The site on this target is a mostly helical surface with two kinds of chemistry side by side. Met19, Ala20, Pro22, Ala25, Met26, Val31 and Ala35 offer a nonpolar patch, broad but with few large side chains to grip. Among them sit polar and charged groups: Glu16, Glu23, Asp27 and His28. A binder has to cover the greasy part closely without burying its own polar groups unpaired, and without setting negative charge against the target's acids.

The target was a PCRF domain-containing protein from a Chloroflexota bacterium, and the binder was a nanobody, numbered here sequentially along its chain. All the structures and effects below came from a structural model; they are likely, but nobody has verified them by experiment.

Target sequence: MIDRLEAIARRYHEIEQEMARPEVAMDHEKVTRLAREQRTLRETVETYDAYRRARQEMERHKGGRPPLWETPQ

Starting nanobody: QVQLVESGGGLVQAGGSLRLSCGASGTIGRPLGMGWYRQASGKQRELVASIAYGGSTNYADSVKGRFTISRDNAKNTVYLQMNSLKPEDTAVYYCKAVLLLGGEIDSYWGQGTQVTVSS

Here is the predicted structure of the unmutated complex.
């Protein structure tokens, strides 16, 4: 699961770098395809981050309070 | 409707300089890319220089060191400073912008401006 998220984040960054290249930026068809792929990756990452946040909040409430000398995370 | 308007072309002697400008009619936001192409008589249109949203630039090998592309973000105007001009730089120069308008990314071209370099 984490390896797939790292691959998605890496691809997101690669697309940002590709669209920032001036020779690519002049090709509207290529920019359109890259922008669509990036949007799909962003939605996936944002959805998973929201899911992870919600799960983490539920796990903290279910488990009660940790001892003072433990720091989860 | 977006119209790109080039200016600054003309006749110049070899070794001389010209500065081309390209402005847009209407509100276009900040372009994803802007650049200059040229087409000599009987030849295919070729990229001369481009500048991306973040400011990175690209040049054709034939103009490196002689031409400089720059941008005024406040006016969304792109410039081409052409120094050490040669007869082989003679062409119609076209401005191109890649824009996001109405949710669509597309290319927009100017009408062209003639540059003639006499020997």
């Amino acid at each position: 699961m984490i390896d797939r998220l790292e691959a998605i984040a890496r691809r997101y960054h690669e697309i940002e770098q590709e669209m920032a290249r001036p020779e690519v930026a002049m090709d509207h068809e290529k920019v359109t395809r890259l922008a669509r792929e990036q949007r799909t990756l962003r939605e996936t990452v944002e959805t998973y981050d929201a899911y992870r946040r919600a799960r983490q909040e539920m796990e903290r409430h279910k488990g009660g309070r940790p001892p003072l000398w433990e720091t989860p995370q | 409707q977006v119209q790109l308007v080039e200016s600054g072309g003309g006749l110049v002697q070899a070794g001389g300089s010209l500065r081309l400008s390209c402005g847009a009619s209407g509100t276009i936001g900040r372009p994803l890319g802007m650049g200059w192409y040229r087409q000599a008589s009987g030849k295919q249109r070729e990229l001369v220089a481009s500048i991306a949203y973040g400011g990175s630039t690209n040049y054709a090998d034939s103009v490196k060191g002689r031409f400089t592309i720059s941008r005024d973000n406040a006016k969304n105007t792109v410039y081409l400073q052409m120094n050490s001009l040669k007869p082989e730089d003679t062409a119609v120069y076209y401005c191109k912008a890649v824009l996001l308008l109405g949710g669509e990314i597309d290319s927009y071209w100017g009408q062209g401006t003639q540059v003639t370099v006499s020997s």

This starting design was the first parent. Each mutant was built on the current parent and replaced it only if it was predicted to bind better.

### Mutant 1: D106G

Asp106, in CDR3 of the binder, formed a hydrogen bond with the target's His28. The mutation replaced it with glycine, which has no side chain. Binding strength for the D106G variant was predicted to be lower than for the parent, so Asp106 stayed. The model could not place the mutant with confidence, leaving no new contacts to read. A likely reason is that glycine offered nothing to face His28 and also made the loop more flexible.

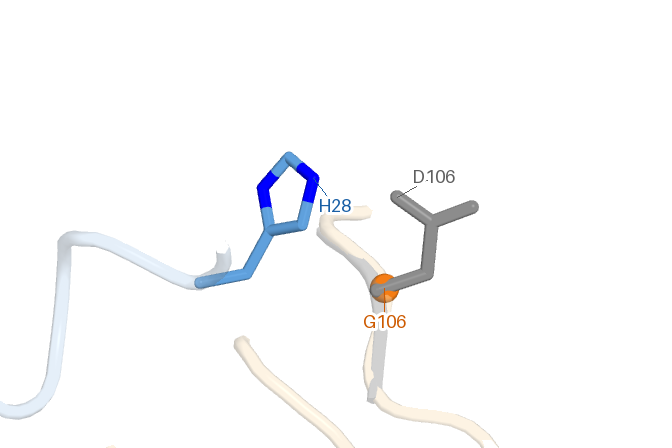
Close-up of D106G, with the old side chain in gray, the new residue in orange and the target's His28 in blue. Each close-up shows one of several predicted models, with close polar atoms joined by dashes; the description keeps to bonds found in a majority of the models.

### Mutant 2: A52W/S56M/N58V/K96L

Three of these mutations fell in CDR2, where Ala52, Ser56 and Asn58 all rested against the target's Pro22. The fourth was in CDR3, where the Lys96 side chain hydrogen-bonded to the backbone of Met26 and lay along that residue. The predicted effect of the four together was strongly unfavorable for binding, and the parent was kept. No reliable placement emerged. K96L removed the group that made the hydrogen bond, which may have contributed, but the set cannot be divided into separate effects.

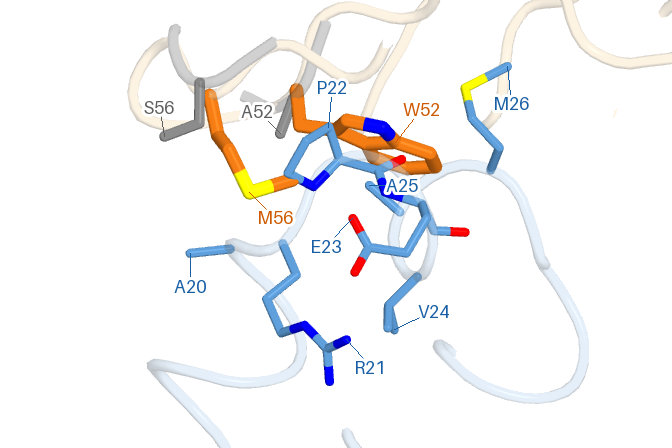
Close-up of A52W and S56M, laid onto the parent's pose, near target residues Ala20, Pro22 and Met26.

### Mutant 3: G35V/S50V/K96F/S107L

Gly35, at the end of CDR1, made only slight contact with Met26. Ser50 in CDR2 also met Met26, and its side chain hydrogen-bonded to the backbone of Pro22. Lys96 held the backbone of Met26, while Ser107 in CDR3 hydrogen-bonded to His28 and lay against it. With these four changes made to the binder, the predicted outcome was a large decline, and none was carried forward. The model again gave no dependable arrangement. Three polar side chains had become nonpolar ones unable to hydrogen-bond, a plausible shared cause, though no single mutation was isolated.

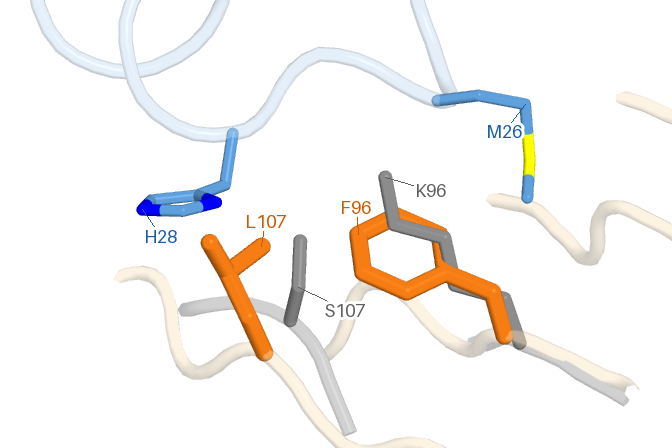
Close-up of S107L and K96F, laid onto the parent's pose, near the target's Met26 and His28.

### Mutant 4: D106N

This mutation returned to Asp106 and its hydrogen bond with His28. Asparagine is nearly the same size as aspartate and still polar, but carries no charge. What was expected to follow for binding was essentially no net effect, and the parent stayed as it was. Asn106 kept only a marginal contact with His28. The negative charge therefore seems dispensable here, perhaps because a polar side chain of similar size was enough.

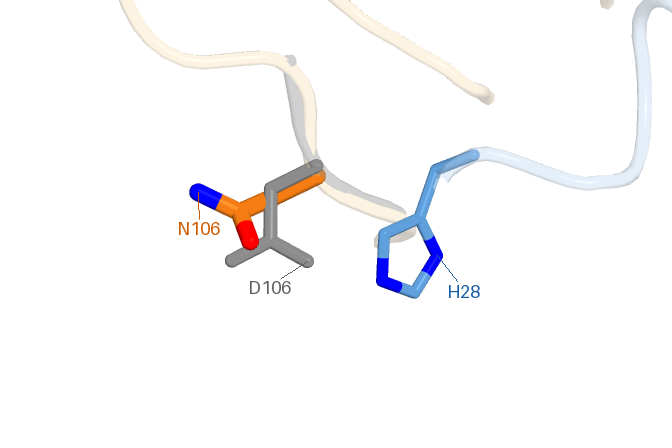
Close-up of D106N beside the target's His28.

### Mutant 5: I105Y

Ile105, in CDR3, sat against His28 and Val31 of the target. The mutation put a larger, aromatic side chain there. Binding strength for the I105Y variant was predicted to be higher than for the parent, so it became the new parent. Tyr105 now lay against Val31 and Ala35. Elsewhere, the binder's Leu32 gained contact with Ala25 and Val31, and Val98 with Ala25, while the hydrogen bonds from Ser50 to Pro22 and from Asp106 to His28 disappeared. The gain probably came from wider nonpolar coverage that outweighed the lost polar contacts.

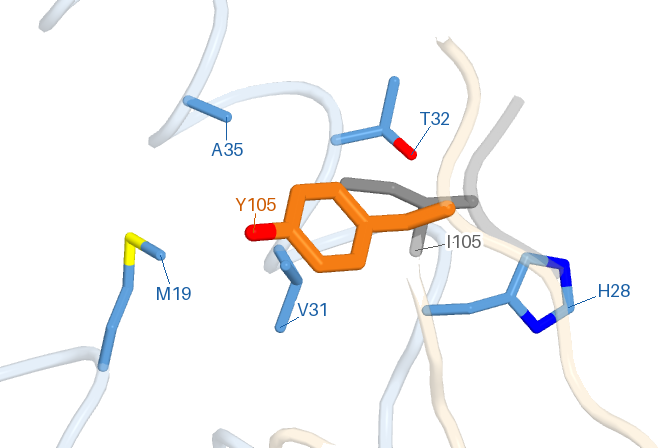
Close-up of I105Y, with the target's His28, Val31 and Ala35 among the residues drawn.

### Mutant 6: L32Y/Y53F/L100D/Y105I

Leu32, in CDR1, touched Ala25 and Val31, and Tyr105 touched Val31 and Ala35. Tyr53 in CDR2 and Leu100 in CDR3 had no steady contact with the target. Y105I restored the original isoleucine. The predicted effect of this combination was favorable for binding, and all four mutations were carried forward. Tyr32 now met Met19 and Val31, Ile105 kept Val31, Ala52 gained Ala20, and the hydrogen bond between Asp106 and His28 returned; Val98 lost Ala25. Tyr32 may have helped by setting an aromatic ring against nonpolar side chains, but the improvement belongs to the set.

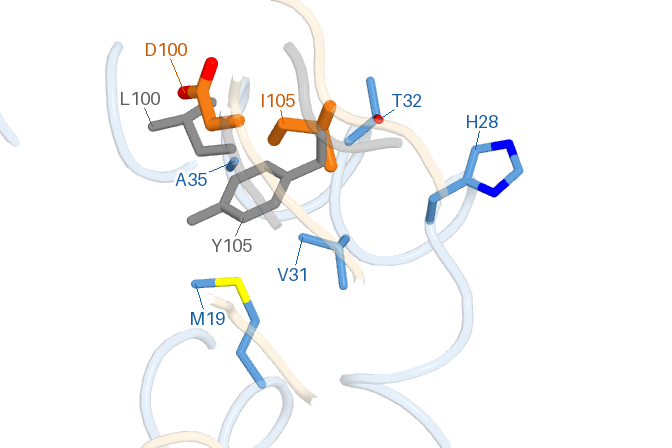
Close-up of Y105I and L100D, with the target's Met19, Val31 and Ala35 among the residues drawn.

### Mutant 7: P31I/G54I/N58E/L101S

Only Asn58 of CDR2 had a steady contact beforehand, against Pro22. Pro31 in CDR1, Gly54 in CDR2 and Leu101 in CDR3 had none. After these changes to the binder, the predicted outcome was an improvement, and the four mutations joined the parent. Ile54 reached Met19 and Ala20, a new nonpolar contact that may account for part of the gain. Glu58 still touched Pro22 but lay close to Glu23, a like charge that would not be expected to help. Ser56 exchanged its contact with Pro22 for a backbone-to-backbone hydrogen bond with Ala20, Val98 regained Ala25, and Asp106 again lost its bond to His28.

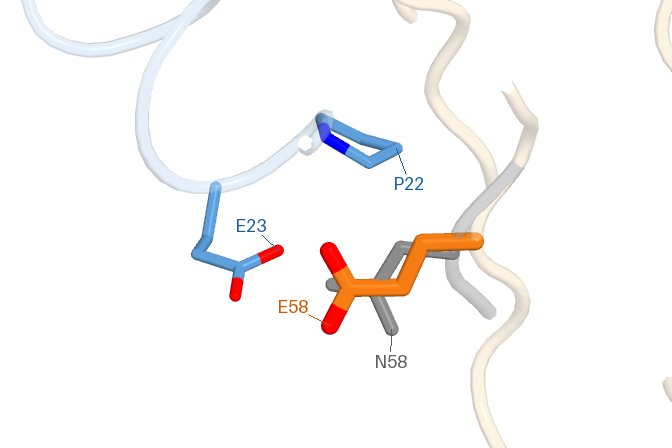
Close-up of N58E beside the target's Pro22 and Glu23.

### Mutant 8: R30P/G33L/S50R/K96R

In CDR1, Arg30 made slight contact with Met19 and Gln38, and Gly33 with Ala25 and Met26. Ser50 lay against Met26, and the Lys96 side chain hydrogen-bonded to that residue's backbone. What was expected to follow for binding was severe impairment, so the parent was retained. The binder settled in a different pose. Arg50 formed a salt bridge with Glu16 and touched Ala20, Leu33 also met Ala20, and Arg96 hydrogen-bonded to the backbone of Met19 and lay against Ala25. Pro30 only grazed Arg42. The new charge pair apparently did not make up for the arrangement around Met26 that was lost.

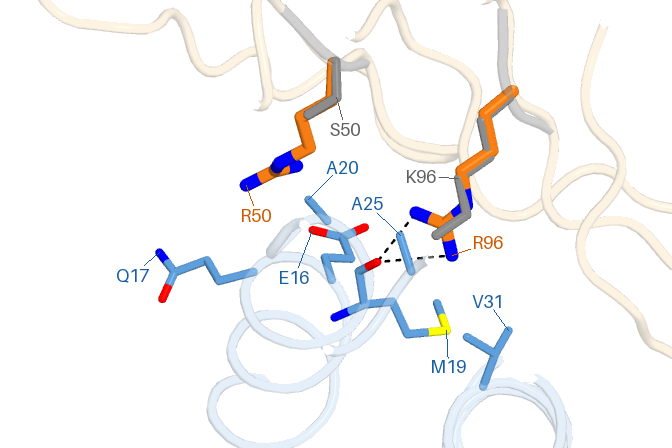
Close-up of K96R and S50R, with the old binder laid onto the new pose, near the target's Glu16, Met19, Ala20 and Ala25.

### Mutant 9: R30E/Y32F/G55R/I105G

Arg30 grazed Met19 and Gln38, while Tyr32 lay against Met19 and Val31. Gly55 in CDR2 made slight contact with Ala20, and Ile105 rested on Val31. Binding strength for this variant was predicted to be far lower than for the parent, which was kept. No trustworthy pose was found. I105G removed a nonpolar side chain facing Val31, one possible contributor among four; the result does not show whether Tyr32 needs its hydroxyl group.

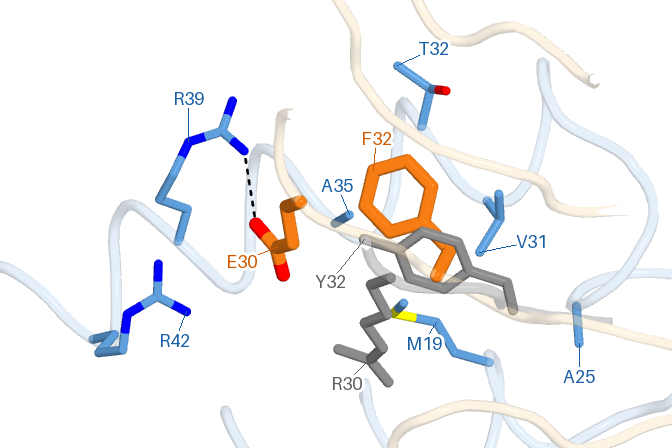
Close-up of Y32F and R30E, with the target's Met19, Val31 and Ala35 among the residues drawn.

### Mutant 10: G55W/T57V/V98Y/D106H

Gly55 and Thr57, both in CDR2, made slight contacts with Ala20 and Pro22 respectively. Val98 in CDR3 was far more involved, touching Ala25, Met26, His28 and Val31, while Asp106 was only marginally near His28. The predicted effect of the four mutations was strongly unfavorable for binding, and they were dropped. The model offered no firm placement. Tryptophan and tyrosine are much bulkier than the glycine and valine they replaced, so crowding is a reasonable suspicion, but not a proven one.

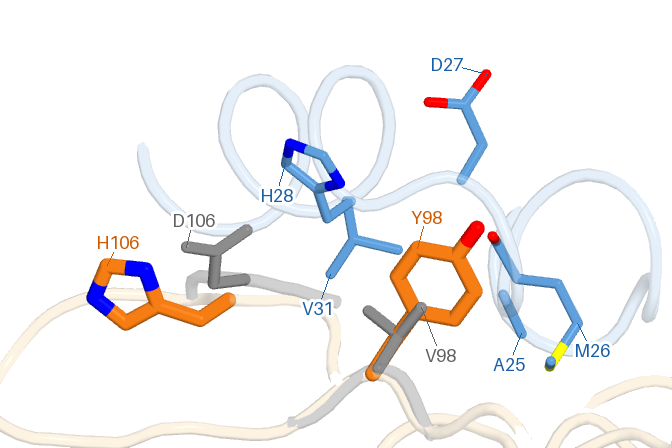
Close-up of V98Y and D106H, laid onto the parent's pose, near the target's Ala25, Met26, His28 and Val31.

### Mutant 11: S50W

Ser50, a small residue in CDR2, lay against the target's Met26. Here it alone was changed, to the largest natural side chain. The predicted outcome for binding was a large decline, and Ser50 stayed. No confident position could be assigned to the mutant. Since nothing else was altered, the loss can be tied to this mutation, most likely because tryptophan was too large for the space serine had occupied.

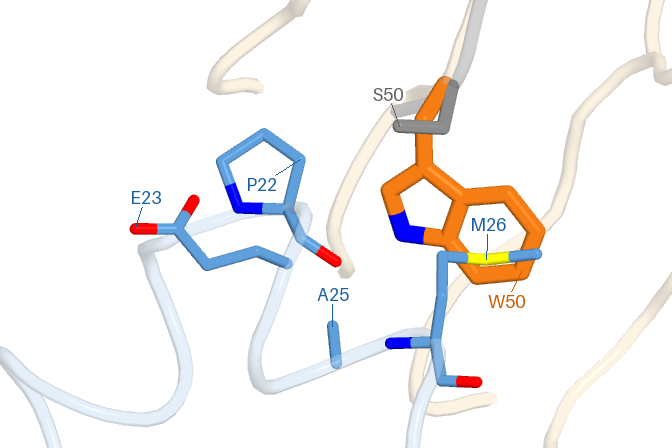
Close-up of S50W, laid onto the parent's pose, near the target's Pro22, Ala25 and Met26.

### Mutant 12: Y32N

Tyr32, in CDR1, lay against Met19 and Val31. Asparagine is smaller, more polar and not aromatic. What was expected to follow for binding was severe impairment, and the parent's tyrosine was kept. The mutant had no settled pose in the model. As a single mutation, this was a clean test: a short polar side chain probably could not replace the ring's contact with two nonpolar residues.

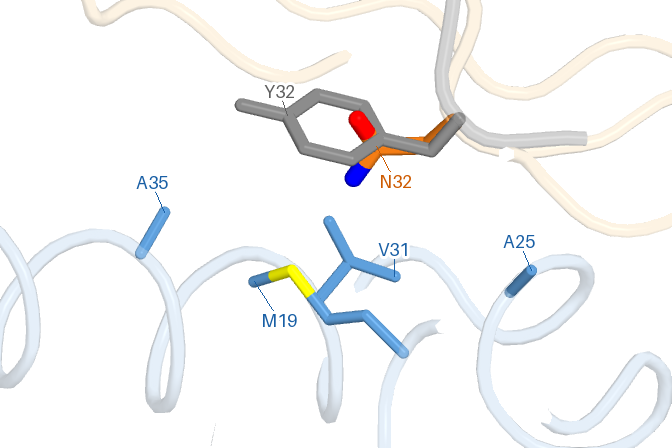
Close-up of Y32N, laid onto the parent's pose, near the target's Met19 and Val31.

### Mutant 13: S56D

Ser56, in CDR2, held Ala20 through a hydrogen bond between the two backbones. The mutation changed its side chain to a negatively charged one. Binding strength for the S56D variant was predicted to be about level with the parent's, so the parent did not change. Asp56 kept the backbone hydrogen bond and added contact with Pro22. The small effect makes sense if the main contribution here came from the backbone, which the mutation left in place.

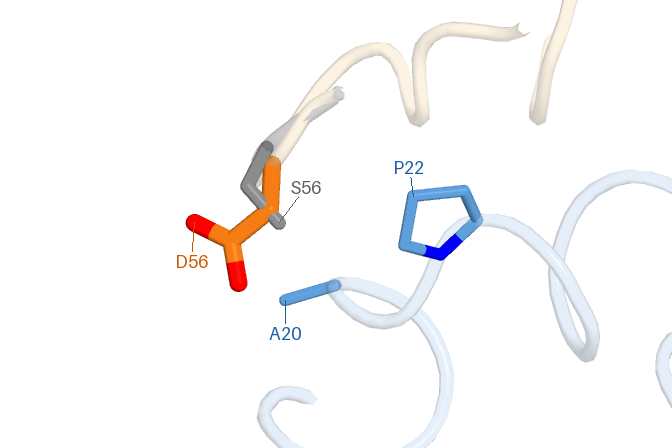
Close-up of S56D beside the target's Ala20 and Pro22.

### Mutant 14: Y32N/G55Y/T57I/V98P

Tyr32 lay against Met19 and Val31, and Val98 touched Ala25, Met26, His28 and Val31. Gly55 and Thr57 made their slight contacts with Ala20 and Pro22. The predicted effect of the combination was strongly unfavorable for binding, and nothing was carried forward. No reliable pose was available. Y32N had been predicted to be very damaging by itself, so it probably accounted for much of this loss; the other three remain unresolved.

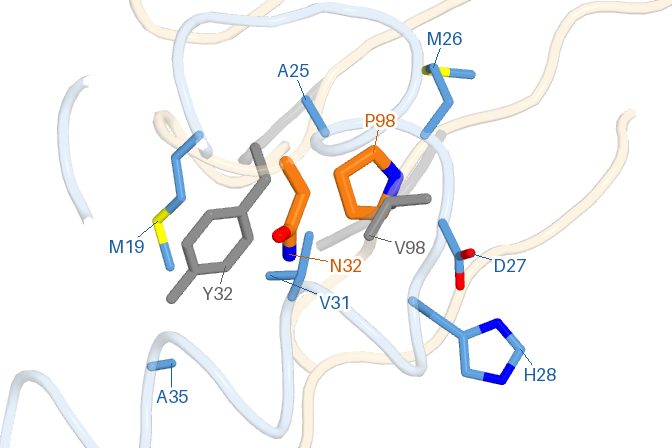
Close-up of V98P and Y32N, laid onto the parent's pose, with the target's Met19, Ala25, Met26 and Val31 among the residues drawn.

### Mutant 15: R30K/G35L/A52L/S107M

Arg30 grazed Met19 and Gln38, and Gly35 grazed Met26. Ala52 rested on Ala20 and Pro22, while Ser107 hydrogen-bonded to His28 and lay against it. Following these changes to the binder, the predicted outcome was a large decline, and the parent was retained. The model could not settle on a pose. Larger side chains at 35 and 52 may have crowded the interface, and methionine at 107 could not replace serine's hydrogen bonding, but the mutations were not separated.

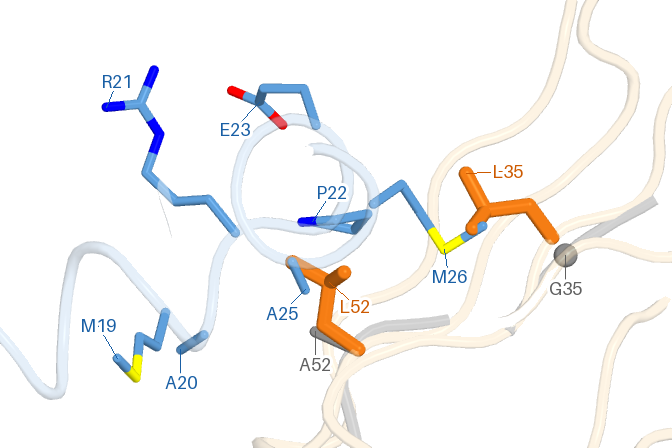
Close-up of A52L and G35L, laid onto the parent's pose, near the target's Ala20, Pro22 and Met26.

### Mutant 16: G55L/S56Q/V98G/I105Y

Gly55 made slight contact with Ala20, and Ser56 held Ala20 through its backbone. Val98 covered Ala25, Met26, His28 and Val31, and Ile105 rested on Val31. What was expected to follow for binding was severe impairment, so all four mutations were rejected. Again, no dependable pose was found. V98G stripped away a side chain that touched four target residues, a likely contributor. I105Y had looked helpful alone in an earlier parent, but its role in this one cannot be read from the set.

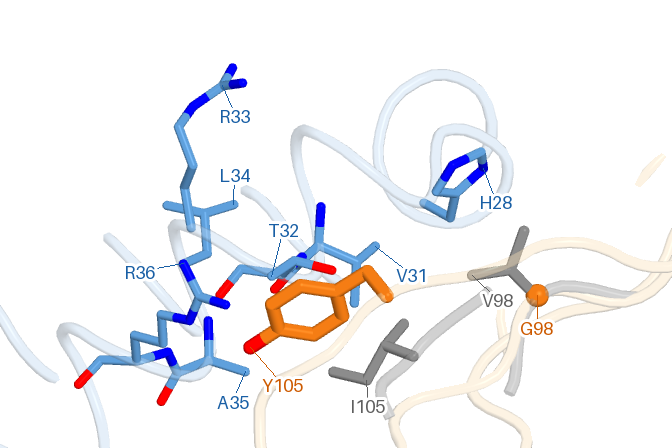
Close-up of I105Y and V98G, laid onto the parent's pose, with the target's His28, Val31 and Ala35 among the residues drawn.

### The final design

The best design was the parent established by mutant 7. It differed from the start by P31I, L32Y, Y53F, G54I, N58E, L100D and L101S, with Ile105 back in place. It was predicted to bind far better than the starting nanobody, with moderate confidence in its modelled interface.

Final nanobody: QVQLVESGGGLVQAGGSLRLSCGASGTIGRIYGMGWYRQASGKQRELVASIAFIGSTEYADSVKGRFTISRDNAKNTVYLQMNSLKPEDTAVYYCKAVLDSGGEIDSYWGQGTQVTVSS

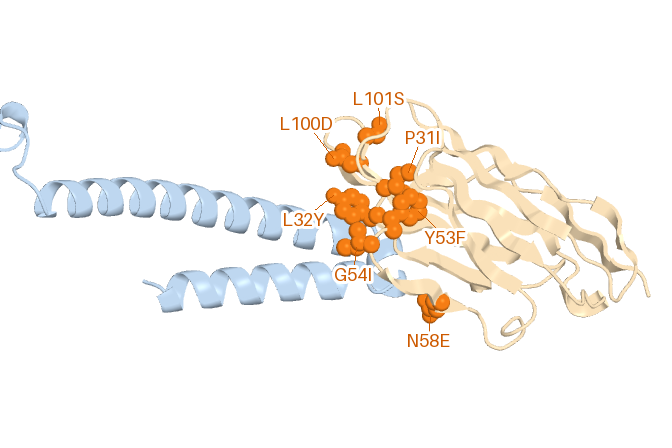
The whole final complex, with the target in pale blue, the binder in pale orange and the side chains that differ from the start as orange spheres.

### What this target wants from a binder

The predictions favor close nonpolar coverage held by a few polar contacts. At position 32, they favor an aromatic tyrosine against Met19 and Val31; asparagine was clearly unfavorable there, while phenylalanine was tried only in company. Isoleucine at 54 adds contact with Met19 and Ala20, although it arrived within a successful group. Valine at 98 touches Ala25, Met26, His28 and Val31, and every set that replaced it fared badly. Position 105 calls for a nonpolar or aromatic side chain near Val31, but the choice between isoleucine and tyrosine seems to depend on the rest of the binder.

Among the polar positions, Lys96 reaches the backbone of Met26 and Ser107 bonds to His28. All sets that changed either were predicted to be much worse, though neither residue was tested alone. Position 106 tolerated asparagine but not glycine, so a polar side chain appears to matter more than its charge. Position 56 accepted aspartate, consistent with a contact made through the backbone.

Size is the main caution. Position 50 is best kept small: tryptophan failed there by itself, and the sets carrying valine or arginine failed too. Keeping Ala52 and Gly55 small is also the safer choice, with the doubt that their larger replacements always came in groups. Glu58 sits in the best design, but its closeness to Glu23 makes it a tolerated feature, not a demonstrated advantage.